Interviewer: The target is a siderophore-interacting protein C-terminal domain-containing protein from Micrococcales.

Its sequence: MLLSDVLPATIAWNPREGDSVLLGAVDADIAIAETVAATLPAKARGRIFLEVADASGIREFSAPGRVCVTWLRRDVGQSMRAAVDAWLAEMLPVEAEREHQVYAWVSGDRAAHALTSD

The starting nanobody, numbered sequentially: QWQLVESGGGLVQAGGSLRLSCTASGFTFSIDVRAWYRQTAGNEREWVAFITESGITNYAKSVKGRFTISRDNAKNTVYLQMNSLKPEDTAVYYCATYVLPIGIGALIEYWGQGTPVTVSS

The predicted pose of the binder on its target:
Amino acid sequence: MLLSDVLPATIAWNPREGDSVLLGAVDADIAIAETVAATLPAKARGRIFLEVADASGIREFSAPGRVCVTWLRRDVGQSMRAAVDAWLAEMLPVEAEREHQVYAWVSGDRAAHALTSD
Amino acid sequence: QWQLVESGGGLVQAGGSLRLSCTASGFTFSIDVRAWYRQTAGNEREWVAFITESGITNYAKSVKGRFTISRDNAKNTVYLQMNSLKPEDTAVYYCATYVLPIGIGALIEYWGQGTPVTVSS
């Protein structure tokens, strides 16, 4: 499976060494996250959040050594969206100008909910 | 398309208060972090505060305890309540939004045009 098979052609996906990468995937979309992670440079840095219903969904996931992979279980109240939110609070620069980009792929929610989150 | 409109700036005496607002036009299906920055002439923009979608906040040391950031997600609006204002708080205040796009891409920054705040001694 090639990256072009899982991403729209119009996506500006161009992470370089030094950029931060964020992947967030739920259930079946984890296979897409595997494909994206396989394209990362060896020195890529960042975080991958993988949400499954329970521990039985946890499996091997290959990523560069500087990319931390975290499994999240819905059965104990964890969610990929909450983890991404918390990571953004920690990782966004407090200065107005950044030398390195944050590239993200976050699967799932396209629902048109009001701007409230629960 | 996202557009950010700031309001609430103006002239105020030291010790006074102002409340800035920043309204985003449009709906979002993405995760965003809202922030305030400020800039004085001849200097780089300085971060003031941010608030995440879930309400996690943080503040620059120079404003902590005096400024409060909040958001009303139903109105797509972020607020900066500025109390105990000092002449050194005089700046153009900018609203910024960091958005994870729908689907995939780089984190996107959107900026307002700025609202000037003058604190007289």

Designer: All structures and outcomes here are computed, not measured.

Interviewer: Would I31->R with I102->Q be expected to raise or lower binding?

Designer: Lower it, most likely. I31 in CDR1 rests against target helix residues R81 and V84, and I102 in CDR3 against target R110. The variant has no reliable placement. Arginine beside target R81 may be repelled, but either edit could be responsible.

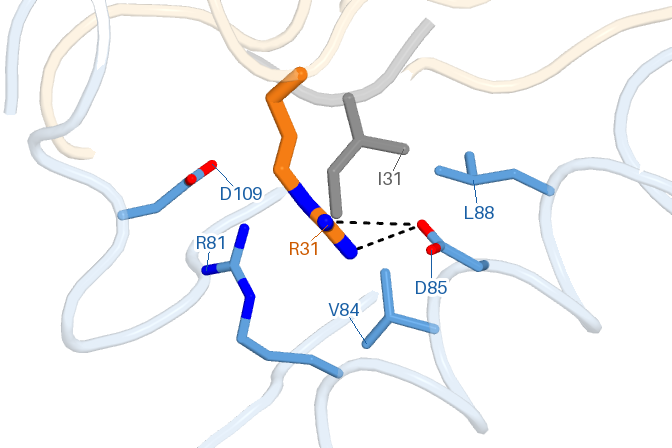
I31->R, with the old side chain gray, the new one orange, and target residues including R81 and V84 blue. Each close-up shows one of several predicted models, with close polar atoms joined by dashes; some don't hold up in repeat predictions, and the text doesn't count them.

Interviewer: Could G103->Y give the binder a tighter hold?

Designer: Yes, a tighter hold is predicted, and this becomes the incumbent. The CDR3 glycine's backbone hydrogen bond with target V106 disappears, and tyrosine only grazes target A104 and W105. The benefit may arise elsewhere: binder Y37 gains a hydrogen bond to target V94's backbone, and binder I104 reaches target V36.

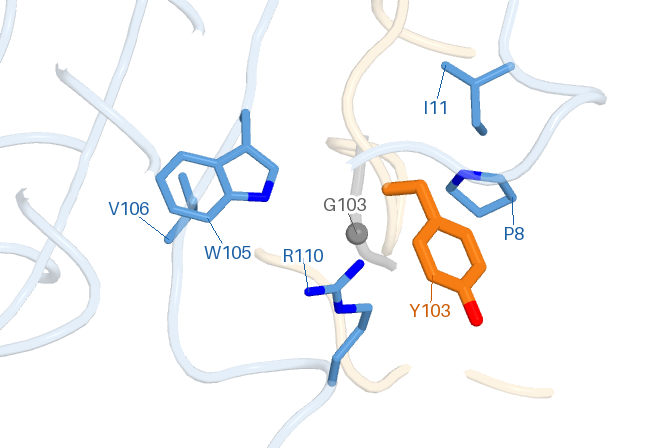
G103->Y with target P8, I11, W105, V106 and R110.

Interviewer: Will I31->E with T52->R let the binder engage more strongly?

Designer: No, far less strongly, by prediction. Binder I31 contacts target R81, V84 and V106, while T52 in CDR2 hydrogen-bonds to target D85 and touches A89. No dependable pose remains. Both new charges look complementary, but these helix-facing sites may need compact, uncharged side chains.

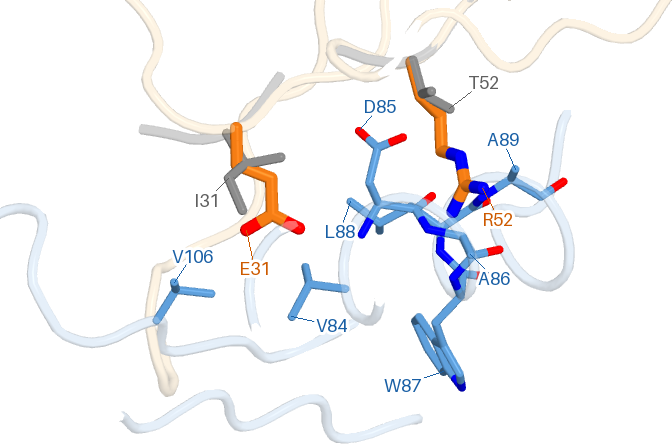
I31->E and T52->R overlaid on the earlier pose, with target V84, D85 and A89.

Interviewer: Can E53->S be regarded as beneficial?

Designer: No, it is predicted to be detrimental. This CDR2 glutamate forms a salt bridge with target R81 and a backbone hydrogen bond to D85. Short, neutral serine merely brushes target D85, so losing the charge pair probably matters. Binder Y37, W47 and F50 also lose target V94, the latter two shifting to P93.

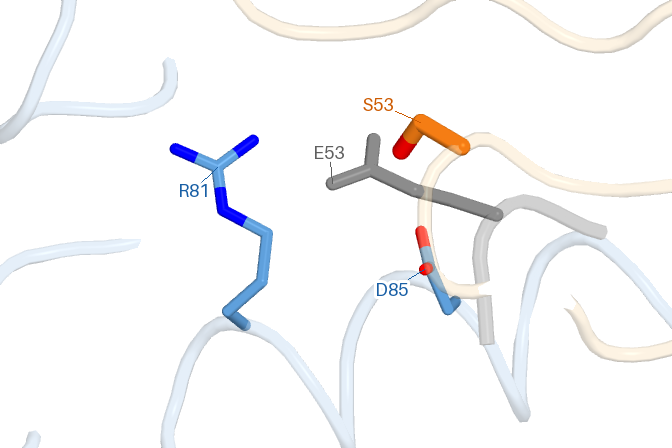
E53->S with target R81 and D85.

Interviewer: Is I31->N with I104->W predicted to improve on the incumbent?

Designer: No, it is a large step backward, with no trustworthy pose. In CDR3, I104 occupies a hydrophobic patch of target L7, W13, V36 and W105. Tryptophan may be too bulky there, or asparagine too polar for the target valines beside binder position 31.

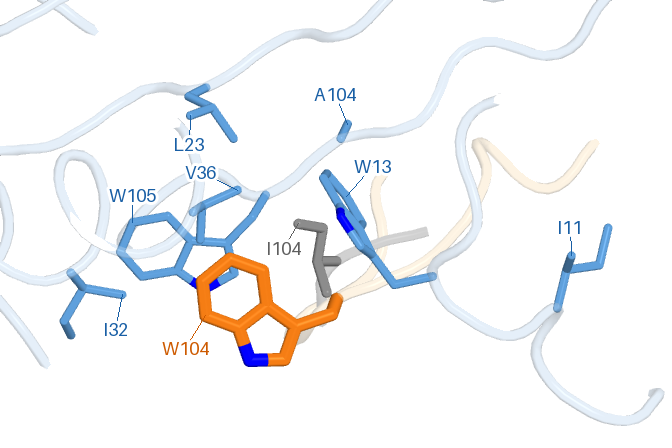
I104->W with target W13, I32, V36 and W105.

Interviewer: Would F50->Y with P101->L raise or lower binding?

Designer: Lower it sharply, the prediction says. F50 in CDR2 lies against target A89 and V94, while P101 in CDR3 skims target A104. The variant's placement is uncertain. An added hydroxyl may suit that nonpolar surface poorly, or losing proline may loosen the loop.

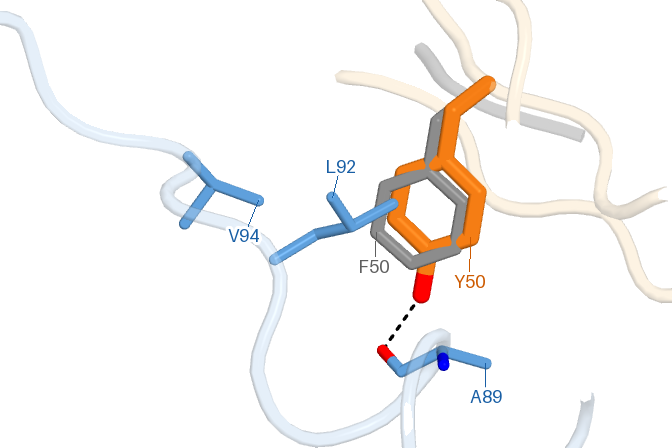
F50->Y with target A89, L92 and V94.

Interviewer: Could S30->D with V33->A tighten the hold?

Designer: No, a much looser hold is expected, and no clear pose emerges. In CDR1, S30 hardly meets target R81, but V33 nestles against target L88 and L92. Alanine may leave those leucines poorly covered, though aspartate's effect cannot be separated out.

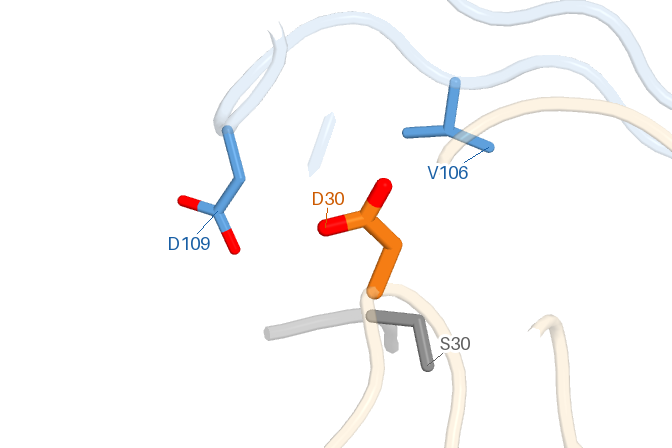
S30->D with target V106 and D109.

Interviewer: Will G105->R make engagement stronger?

Designer: No, far weaker, as modelled. This CDR3 glycine pairs backbone to backbone with A104 in a target strand. The variant cannot be placed reliably, perhaps because that close pairing leaves no room for a long side chain.

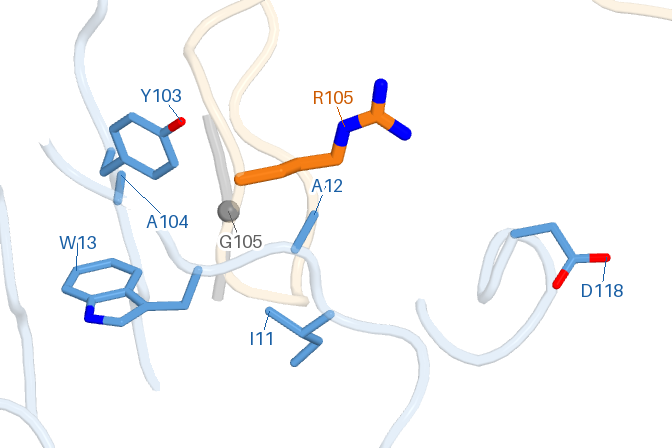
G105->R with target W13, Y103 and A104.

Interviewer: Can F50->Y with A106->Y be considered beneficial?

Designer: No, it is computed to be severely detrimental, leaving no credible pose. Binder A106 in CDR3 sits against target Y103, where a large ring might crowd the strand. However, F50->Y now appears in two poor variants, so disturbed packing at target A89 and V94 is also plausible.

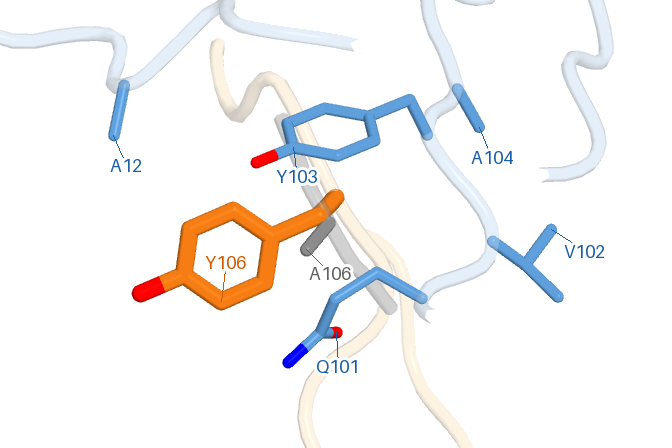
A106->Y with target Q101, V102 and Y103.

Interviewer: Is F29->H a predicted improvement?

Designer: No, a major step backward. F29 in CDR1 leans on H113 in a target helix, and with histidine the complex is unresolved. The smaller, more polar ring may weaken that contact or the support for CDR1 itself.

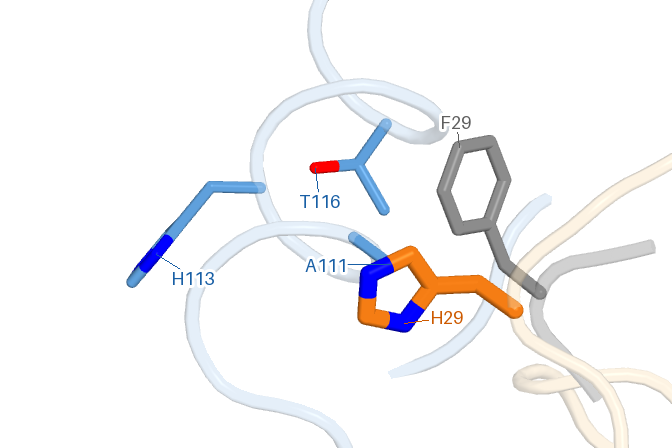
F29->H with target A111, H113 and T116.

Interviewer: Should V33->L with L100->W raise or lower binding?

Designer: It is expected to lower it greatly. Binder V33 meets target L88 and L92, and L100 in CDR3 fits against target L88, A104 and V106. No convincing pose survives. Both edits add bulk around the same target leucine, which suggests overpacking.

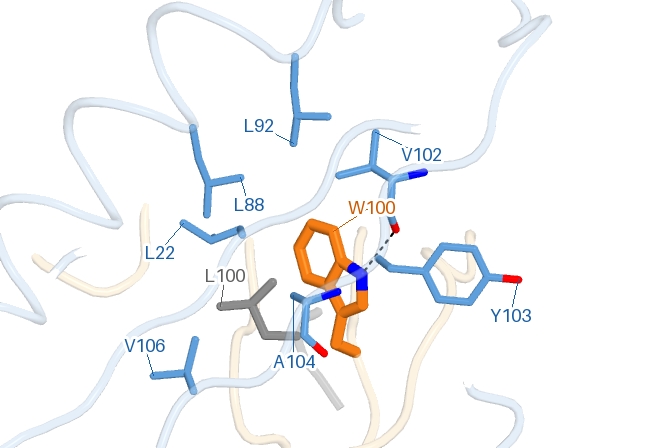
L100->W with target L88, L92, A104 and V106.

Interviewer: Could I31->V with Y98->R give a tighter hold?

Designer: Yes, the modelled hold is tighter, and both edits carry forward. Valine gives up target R81 and V84, only brushing L88 and V106. In CDR3, arginine keeps tyrosine's contact with target L92 and adds a hydrogen bond to target P93's backbone. It also lies against the target's own R98, despite their like charges. The new bond may outweigh that repulsion, though this trial isolates neither edit.

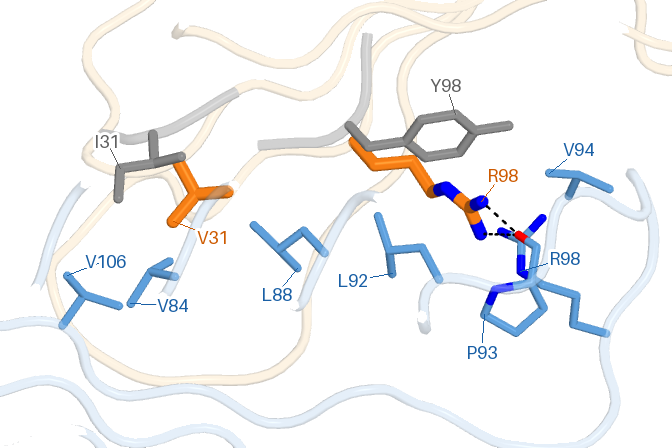
Y98->R and I31->V with target L88, L92, P93, R98 and V106.

Interviewer: Will the reversal R98->Y let the binder engage more strongly?

Designer: No, less strongly, according to the prediction. Tyrosine touches target L92 and R98 but lacks the bond to P93, and new packing of binder E109 against target R98 does not compensate. This isolates arginine as helpful, plausibly through that hydrogen bond.

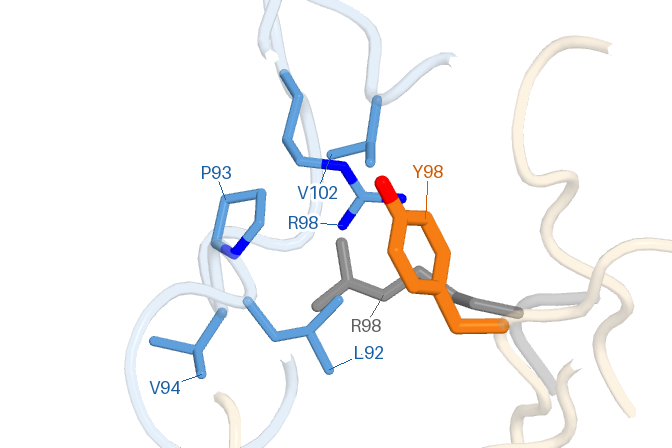
R98->Y with target L92, P93 and R98.

Interviewer: Can Y103->K with E109->A be counted as beneficial?

Designer: No, it is predicted to be highly detrimental, with no settled pose. Binder Y103 has only light contacts with target A104 and W105, whereas E109 in CDR3 forms a salt bridge with target R98. Removing that acid may leave the neighboring arginines unbalanced, and lysine adds further positive charge.

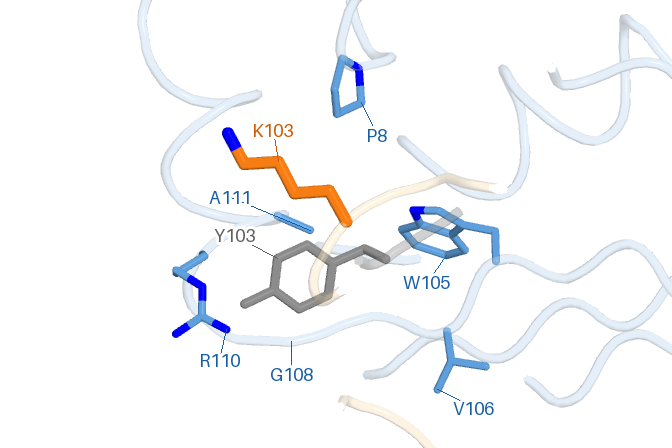
Y103->K overlaid on the earlier pose, with target P8, W105 and R110.

Interviewer: Is R98->A expected to improve on the incumbent?

Designer: No, it is a big step backward, and the binder's position becomes uncertain. Alanine cannot supply arginine's side-chain bond to target P93 and is probably too short to cover target L92.

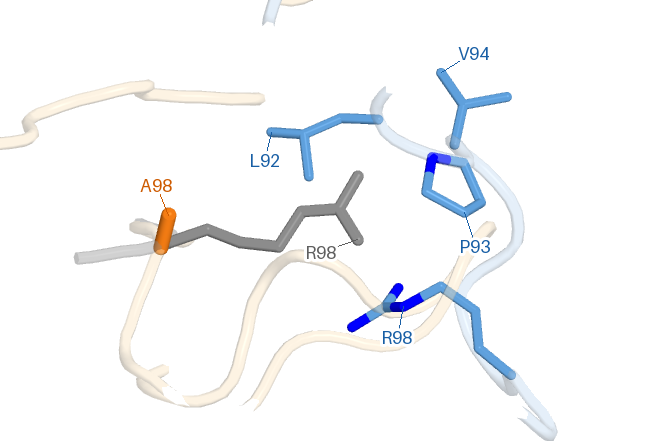
R98->A overlaid on the earlier pose, with target L92, P93 and R98.

Interviewer: Would V31->I with I104->F be expected to raise or lower binding?

Designer: Raise it, most likely, and both edits join the incumbent. Isoleucine regains target R81 and V84. Phenylalanine keeps target L7, W13, V36 and W105, loses I11, and adds V6 and I32. Its flat ring may fill this hydrophobic patch better, but either edit could account for the gain.

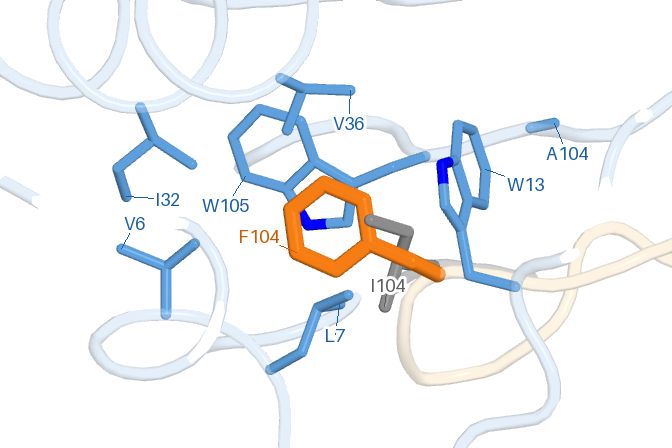
I104->F with target V6, L7, W13, I32, V36 and W105.

Interviewer: Could F50->W with L100->I tighten the hold?

Designer: No, the computed hold is much looser, without a reliable pose. Tryptophan may crowd target A89 and V94. Isoleucine branches nearer the backbone than leucine and may fit target L88, A104 and V106 poorly.

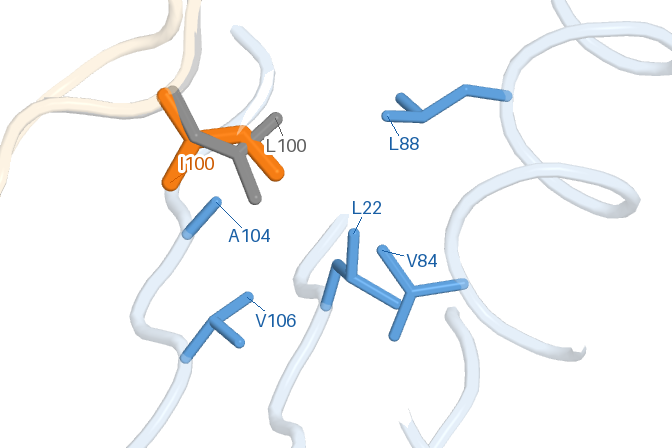
L100->I with target L88, A104 and V106.

Interviewer: Will F29->S with A106->E strengthen engagement?

Designer: No, predicted engagement weakens. Serine trades faint contacts with target R81 and D109 for another with A112. Glutamate keeps target Q101 and Y103 and adds a hydrogen bond to Q101. Among other shifts, binder V33 loses target L92 and binder E53 approaches the like-charged target D85, which may offset the new contacts.

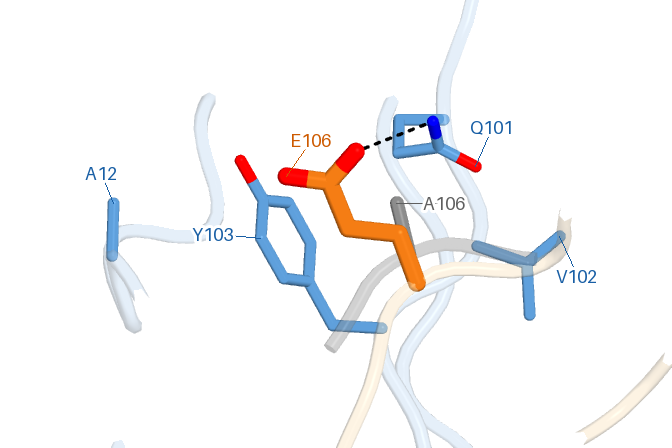
A106->E with target A12, Q101, V102 and Y103.

Interviewer: Is R98->L predicted to be an improvement?

Designer: No, a large step backward. Leucine retains target L92 but loses target R98 and the bond to P93. Hydrophobic contact alone seems insufficient: arginine and tyrosine, which reach farther and have polar tips, both fare better than leucine or alanine.

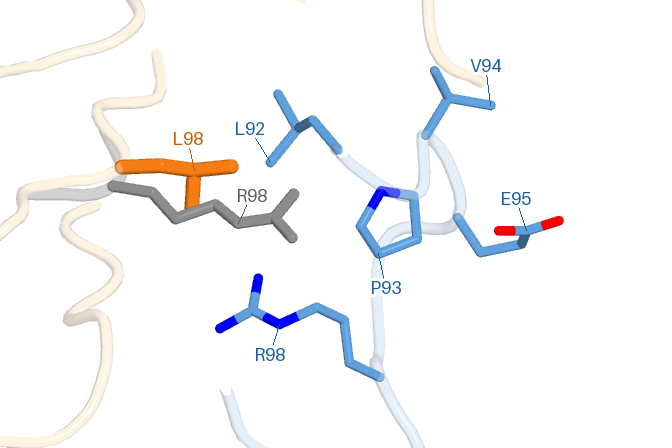
R98->L with target L92, P93 and R98.

Interviewer: Which design is best overall?

Designer: The one carrying G103->Y, Y98->R and I104->F, with I31 restored. Its predicted binding is far better than the starting design's, and its modelled interface is moderately confident.

Its sequence: QWQLVESGGGLVQAGGSLRLSCTASGFTFSIDVRAWYRQTAGNEREWVAFITESGITNYAKSVKGRFTISRDNAKNTVYLQMNSLKPEDTAVYYCATRVLPIYFGALIEYWGQGTPVTVSS

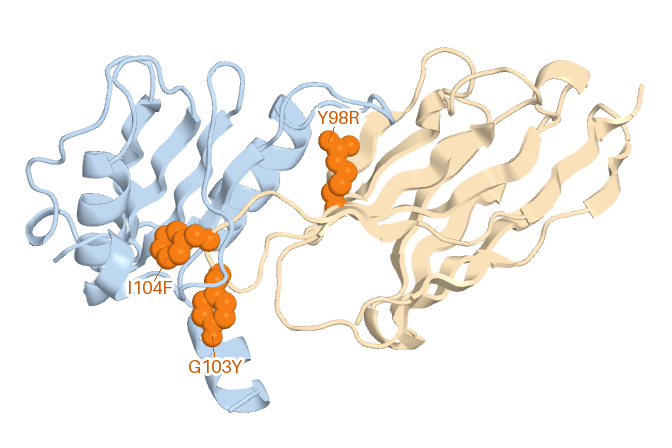
The final complex, with the target pale blue, the binder pale orange, and side chains that differ from the start as orange spheres.

Interviewer: What does this target want from a binder?

Designer: The predictions favor a CDR3 that pairs with the target's strand, binder G105 and L107 bonding to the backbones of target A104 and V102. Alongside, they favor binder F104 in the hydrophobic patch around target W13 and W105, and binder Y103, which ends up against target P8, I11 and R110.

Along the target helix from R81 to A89 and the following loop, they favor closely fitted nonpolar side chains at binder I31, V33, F50 and L100. Polar contacts complete the surface: binder T52 to target D85, binder E53 to target R81, binder R98 to target P93's backbone, and binder E109 to target R98.

Single edits argue against arginine at binder position 105, histidine at 29, serine at 53, and shorter, nonpolar side chains at 98. Paired edits suggest, less firmly, avoiding polar residues at 31, extra bulk at 50 or 100, tryptophan at 104, and loss of the acid at 109.